Editing a minibinder against a fungal TUDOR domain-containing protein

Our target was the hypervirulence associated protein TUDOR domain-containing protein from Agaricomycetes.

Target sequence: MTHYKSGDKVEYRPIGGASDNVAHSTGEIVDVVEEENGEKKYAIKNDNTGKTANYMEMNIVKKI

The starting minibinder, 88 residues long: SVAIYKKRLIKAFDKLSDKLKGKGLSKKEKADAYVSAASKVLGVKKSKLSTLIHNVFKLHKGNDSFDAIENSIIDTLLKVGLEELINQ

Here is the predicted structure of the unmutated complex.
Amino acid sequence: MTHYKSGDKVEYRPIGGASDNVAHSTGEIVDVVEEENGEKKYAIKNDNTGKTANYMEMNIVKKI
Amino acid sequence: SVAIYKKRLIKAFDKLSDKLKGKGLSKKEKADAYVSAASKVLGVKKSKLSTLIHNVFKLHKGNDSFDAIENSIIDTLLKVGLEELINQ
């Protein structure tokens, strides 16, 4: 259910964890890179800015 | 008009981040610069934008990129509504 891959459209938090004034973003996962420690990094292209940044799975709220 | 203001904000923030990279500015100094740039684009007083943008920088971790910060600022302002910001 929380398995994410390239091509998925997601709602996500673009910085930090839960916050009182940080809006959720939407975007597309364009790459998934597994680190040496087994953690995954997700490159997500923001729908509003077109800018791609790397996020941890905990930043992703859900598929949309 | 919202689409035009969004495009202008993105362009202004791209120029600003290029200018600020590598300067060793504090979070407050970076936030003040983004408040200034957004105020100029939207024609809105800095005081209206200050809390919204400074809150983004309070949540910024040291490893968050300028692109991640800008994504958060843009989506925060859009959630409030660019028309609402401009008309107040």
């Amino acid at each position: 259910m929380t398995h994410y891959k390239s091509g998925d459209k997601v709602e996500y938090r673009p910085i930090g964890g839960a916050s009182d004034n940080v809006a959720h973003s939407t975007g597309e996962i364009v790459d998934v890179v597994e680190e040496e420690n087994g953690e995954k990094k997700y490159a997500i292209k923001n729908d509003n800015t077109g800018k791609t940044a790397n996020y941890m799975e905990m930043n992703i709220v859900k598929k949309i | 008009s919202v689409a035009i203001y969004k495009k202008r904000l993105i362009k202004a923030f791209d120029k600003l981040s290029d200018k600020l990279k590598g300067k060793g500015l504090s979070k407050k100094e970076k936030a003040d610069a983004y408040v200034s740039a957004a105020s100029k684009v939207l024609g809105v007083k800095k005081s209206k934008l200050s809390t919204l943008i400074h809150n983004v920088f309070k949540l910024h971790k040291g490893n968050d990129s300028f692109d991640a910060i800008e994504n958060s600022i843009i989506d925060t302002l859009l959630k409030v509504g660019l028309e609402e910001l401009i008309n107040q």

The structures and binding effects here were all predicted rather than measured, so experiments might tell a different story.

We began with the binder edit D75N, which was predicted to be severely damaging relative to the starting design, our first reference. D75, on helix 4, had hydrogen-bonded to the target's S25, N46 and N48. With asparagine there, no reliable bound arrangement emerged. Asparagine is almost the same size, but it drops the charge and turns an accepting oxygen into a donor, so this polar cluster probably needed the carboxylate itself.

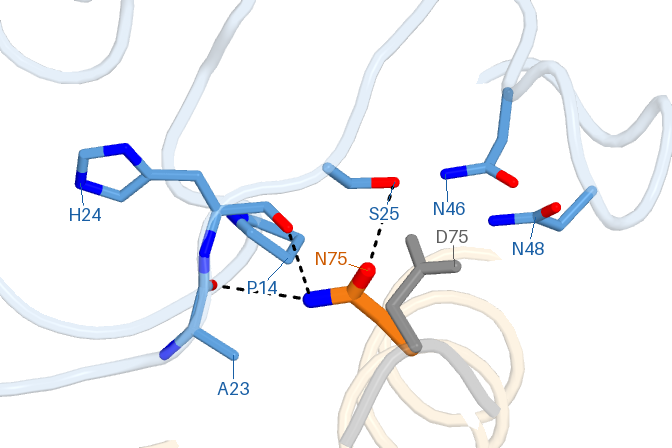
D75N, with the old side chain in gray, the new one in orange, and target residues including S25, N46 and N48 in blue. Only one of the repeated predictions is pictured each time, with dashes for its possible hydrogen bonds; the description keeps to bonds found in a majority of the models.

The next design, E70D/S72W, was computed to be strongly unfavorable. On binder helix 4, E70 had only grazed the target's K51, while S72 had nestled against its P14 and I15. The edited binder could not be placed with confidence. Tryptophan may have been too bulky for the serine's space, though the two edits were not tested apart.

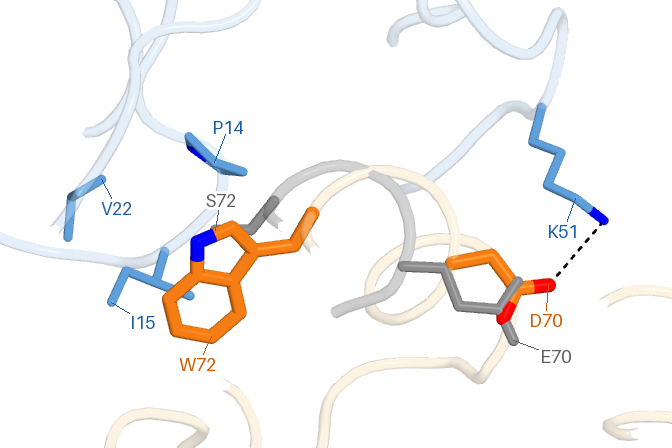
E70D/S72W beside target residues P14, I15, V22 and K51.

Then came S72L alone, and it was expected to hurt. Leucine still touched the target's P14 but no longer I15. Binder E70 gained a salt bridge to target K51, yet binder V56 also left I15, and binder K6 lost its hydrogen bond to target N48. A greasy side chain might seem a natural partner for proline and isoleucine, but its extra volume apparently unsettled the surrounding fit.

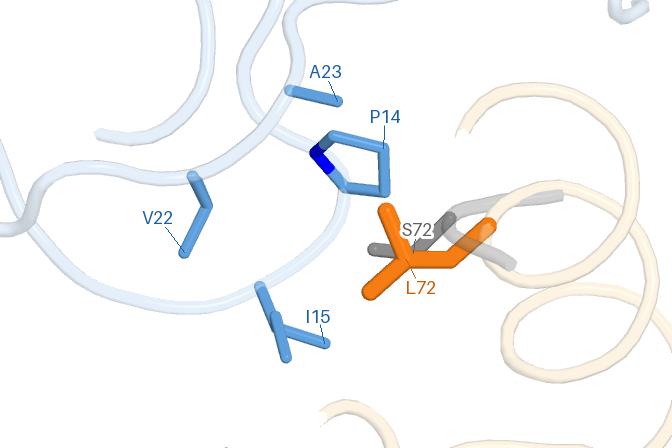
S72L with the target's P14, I15, V22 and A23.

For I69F/D75H, the prediction was heavily damaging. Binder I69 had made only glancing contact with target I15, whereas D75 had sat in the polar cluster. There was no trustworthy new complex to inspect. Histidine, larger and without a negative charge, was a plausible culprit, although the phenylalanine could have contributed.

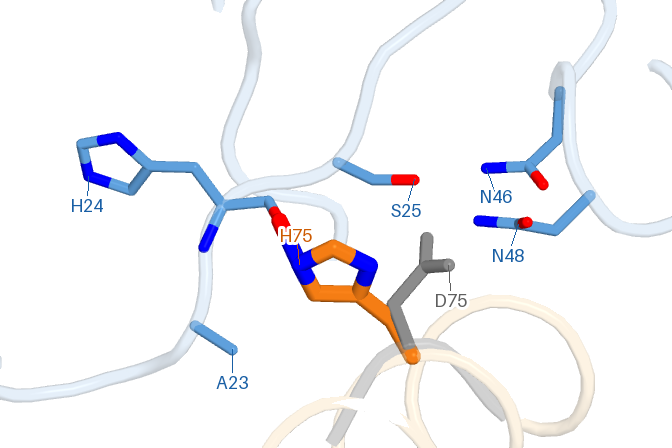
D75H near target residues S25, N46 and N48.

L59K/D75K was expected to hurt badly as well. L59, on binder helix 3, had rested against target V22, and with both lysines in place the binding mode became uncertain. Position 75 now offered a long, positive donor where a short, negative acceptor had been. That seemed a poor match, but I could not separate it from the loss of the leucine.

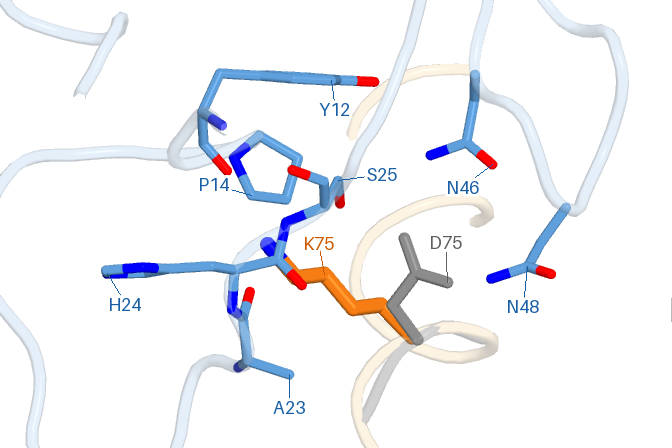
D75K, laid onto the reference pose, among target residues including S25, N46 and N48.

K79R, farther along helix 4, was predicted to be tolerated, with essentially no change. Arginine kept the lysine's contact with target A23 and added hydrogen bonds to the target's N21 and the backbone of V22. Why no gain? Perhaps bonds to this loop merely replaced bonds to water. The edit was not carried forward.

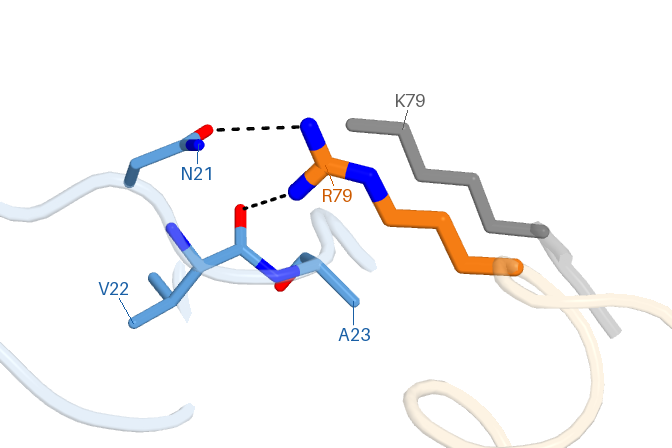
K79R alongside the target's N21, V22 and A23.

We moved to L59A/D75E, a pair computed to be highly unfavorable. Alanine trimmed the side chain that had met target V22, and glutamate lengthened the one that had bonded to the target's S25, N46 and N48. No dependable placement resulted. Since the charge was preserved, reach may also have mattered at position 75, with the caveat that position 59 changed too.

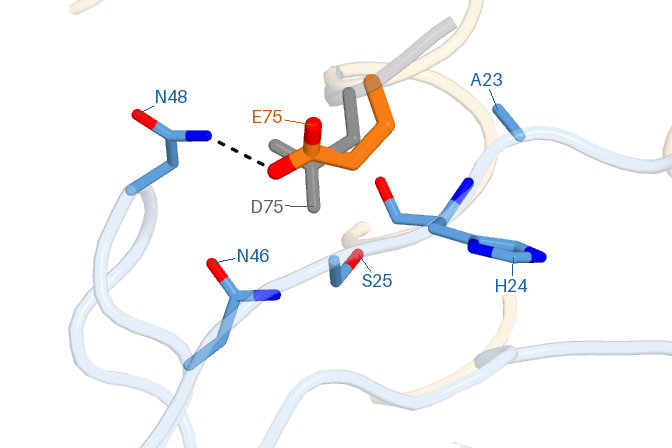
D75E facing target residues S25, N46 and N48.

With A68L, the effect was predicted to be damaging. This helix 4 alanine had lightly brushed the target's P14, I15, A53 and Y55. Leucine made fuller contact with A53 and Y55, but binder V56 came away from target I15. My reading is that filling one space shifted the binder at the expense of another contact.

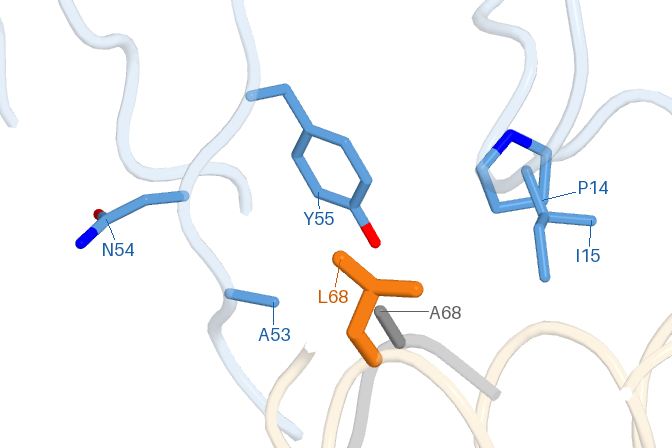
A68L amid the target's P14, I15, A53 and Y55.

Back at position 72, S72K was expected to hurt a great deal. Lysine retained the serine's contacts with target P14 and I15 and even added a hydrogen bond to the backbone of target A23. As with S72L, binder K6 lost its hydrogen bond to target N48, but the contacts did not explain so large a penalty. Every replacement tried at 72 was bigger than serine, which suggested limited room.

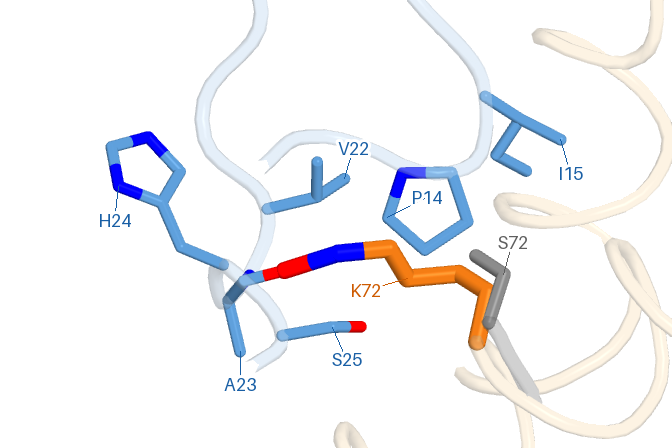
S72K next to target residues P14, I15 and A23.

D14Q/S65P came out as very unfavorable in the computation. D14, on binder helix 1, had formed a salt bridge with target K51, and S65, in the loop before helix 4, had skimmed target A53. The new design had no convincing bound position. Either the lost charge or proline's restriction of the loop could have been responsible.

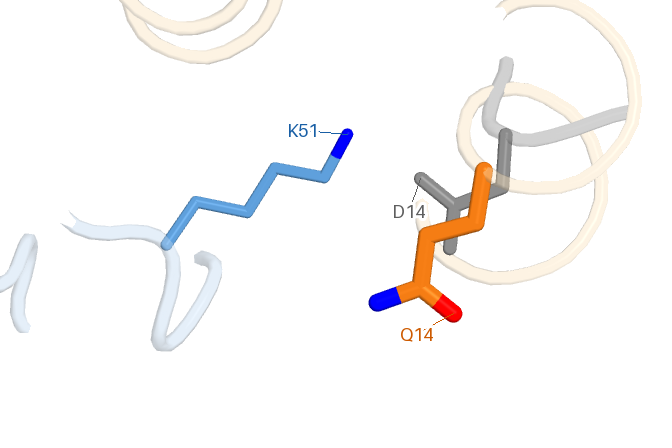
D14Q and the target's K51.

Still working from the starting sequence, we came to D67N, which was predicted to be advantageous. Aspartate at this helix 4 position had lain against target K51 and formed a salt bridge with it. Asparagine stayed against K51 but exchanged the bridge for a hydrogen bond to the backbone of target T52. An amide can donate as well as accept, which may have suited that strand better than a charge did. This design became the reference.

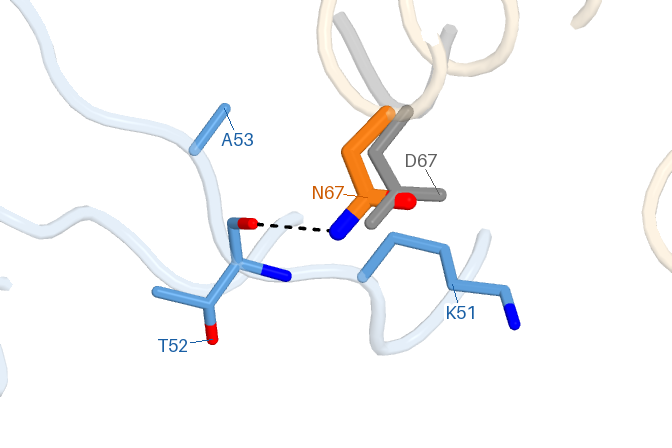
D67N by target residues K51, T52 and A53.

From there, N67D/L78I was computed to be unfavorable. Restoring aspartate removed the bond to target T52, this time without a salt bridge to K51 in return, and binder S72 slipped off target I15. Isoleucine at 78 touched target N48 just as leucine had. The result agreed with a preference for asparagine at 67, though L78I may have added a cost. We kept N67 and L78.

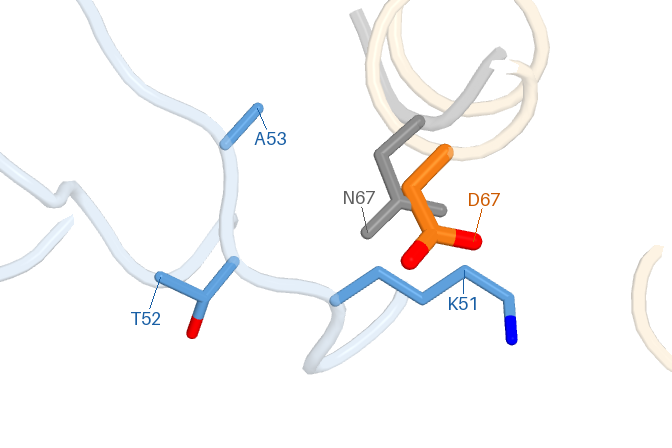
N67D with the target's K51, T52 and A53.

The pair K27D/N71D was expected to hurt. Position 27, on binder helix 2, had no lasting contact with the target in either form. On helix 4, aspartate at 71 preserved the contact with target N46 and the hydrogen bond to target T49, but lost the bond to the backbone of target K51. A missing amide donor would account for that, although an indirect effect of K27D remained possible. The reference stood.

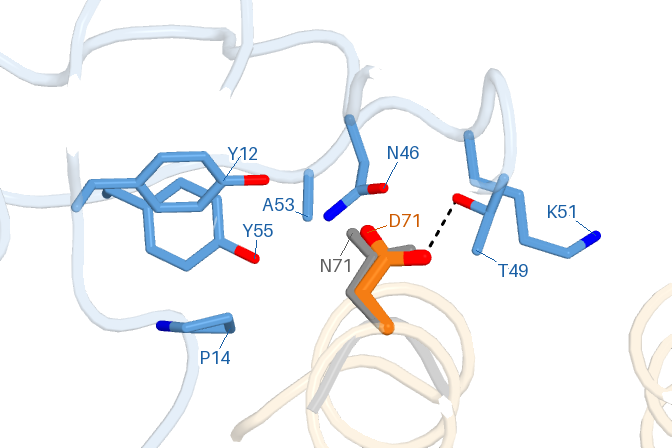
N71D among target residues including N46, T49 and K51.

Next was F13L/L59S, and it was expected to help. In the current reference, binder L59 leaned on the target's I15 and D20. Serine gave up I15 and hydrogen-bonded to D20, a hydroxyl plausibly being a better neighbor for that carboxylate. Meanwhile binder D64 picked up contact with I15, and binder I10 drew away from target T49. Position 13, on helix 1, made no steady contact, but it might have altered the binder's internal packing, so the credit belonged to the pair. Both edits joined D67N in the new reference.

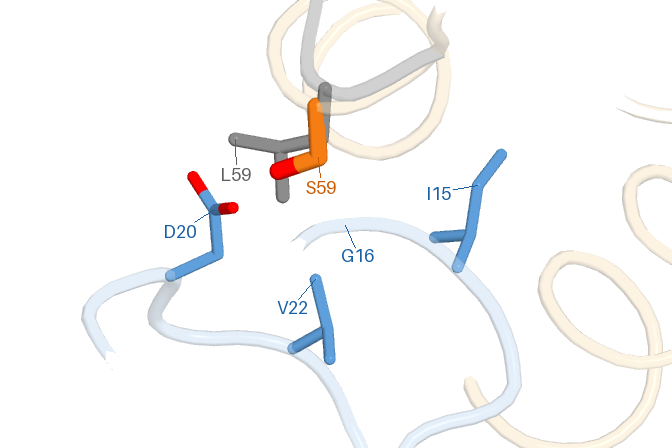
L59S near the target's I15, G16, D20 and V22.

E70K/D75E was predicted to be deeply damaging and was set aside. Binder E70 had sat at the fringe of target T49 and K51, with D75 still bonded into the polar cluster. After the edits, the complex could not be modelled reliably. Lysine might have repelled K51, but the more telling pattern was that every design altering D75 had fared very poorly.

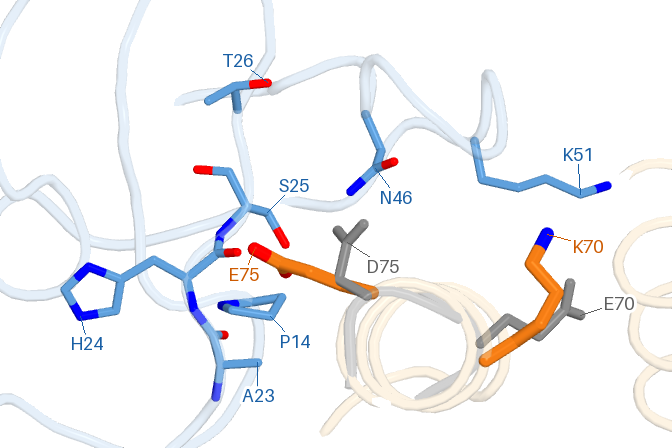
E70K/D75E, laid onto the reference pose, with target residues including S25, N46 and K51.

A38T/D64Q was computed to be strongly favorable. Position 38, on binder helix 2, had no persistent target contact before or after. In the binder's loop, glutamine at 64 kept the aspartate's contact with target I15 and added a hydrogen bond to the backbone of target G16. Binder K61 now met G16 and formed a salt bridge with target D20, while binder A68 settled against target Y55. A longer, neutral amide may have let the two loops fit together better, though A38T could have played a part. Both edits were kept.

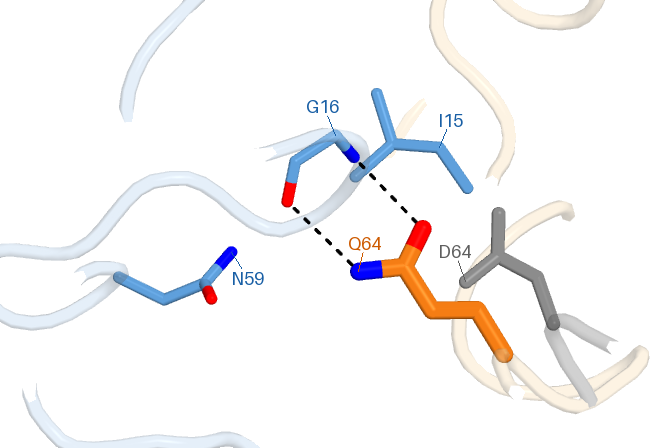
D64Q beside target residues I15, G16 and N59.

That made F13L/A38T/L59S/D64Q/D67N the best design overall. Together its edits were predicted to be highly advantageous over the start, and its interface was modelled with confidence.

Final sequence: SVAIYKKRLIKALDKLSDKLKGKGLSKKEKADAYVSATSKVLGVKKSKLSTLIHNVFKSHKGNQSFNAIENSIIDTLLKVGLEELINQ

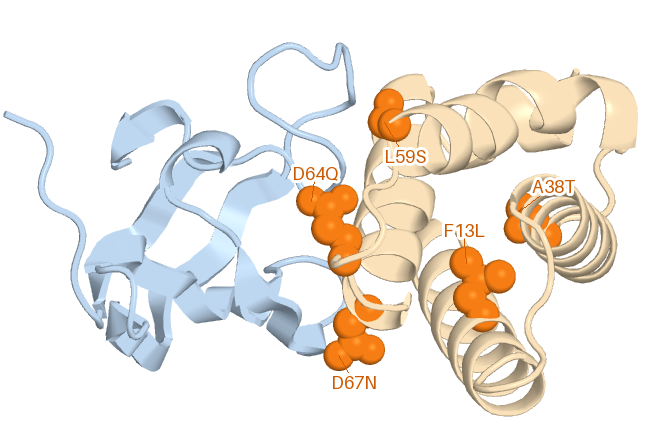
The whole final complex, with the target in pale blue, the binder in pale orange and the side chains that differ from the start as orange spheres.

So what did this target want from a binder? The predictions favored an interface built on helix 4, above all an aspartate at 75 facing the target's S25, N46 and N48. They favored asparagine at 67, and probably at 71, for bonding to the target backbone at T52 and K51, and small side chains at 68 and 72. Either lysine or arginine served at 79. On helix 1, the best design retained K6 against target N48 and D14 against target K51.

Along the target loop from I15 to D20, the predictions leaned toward a small polar residue at binder position 59 and glutamine at 64, supported by V56 and K61, although each of those edits arrived with a partner. What they argued against was replacing D75, even with a close relative, or adding bulk at 68 or 72, even when the larger side chain made new contacts.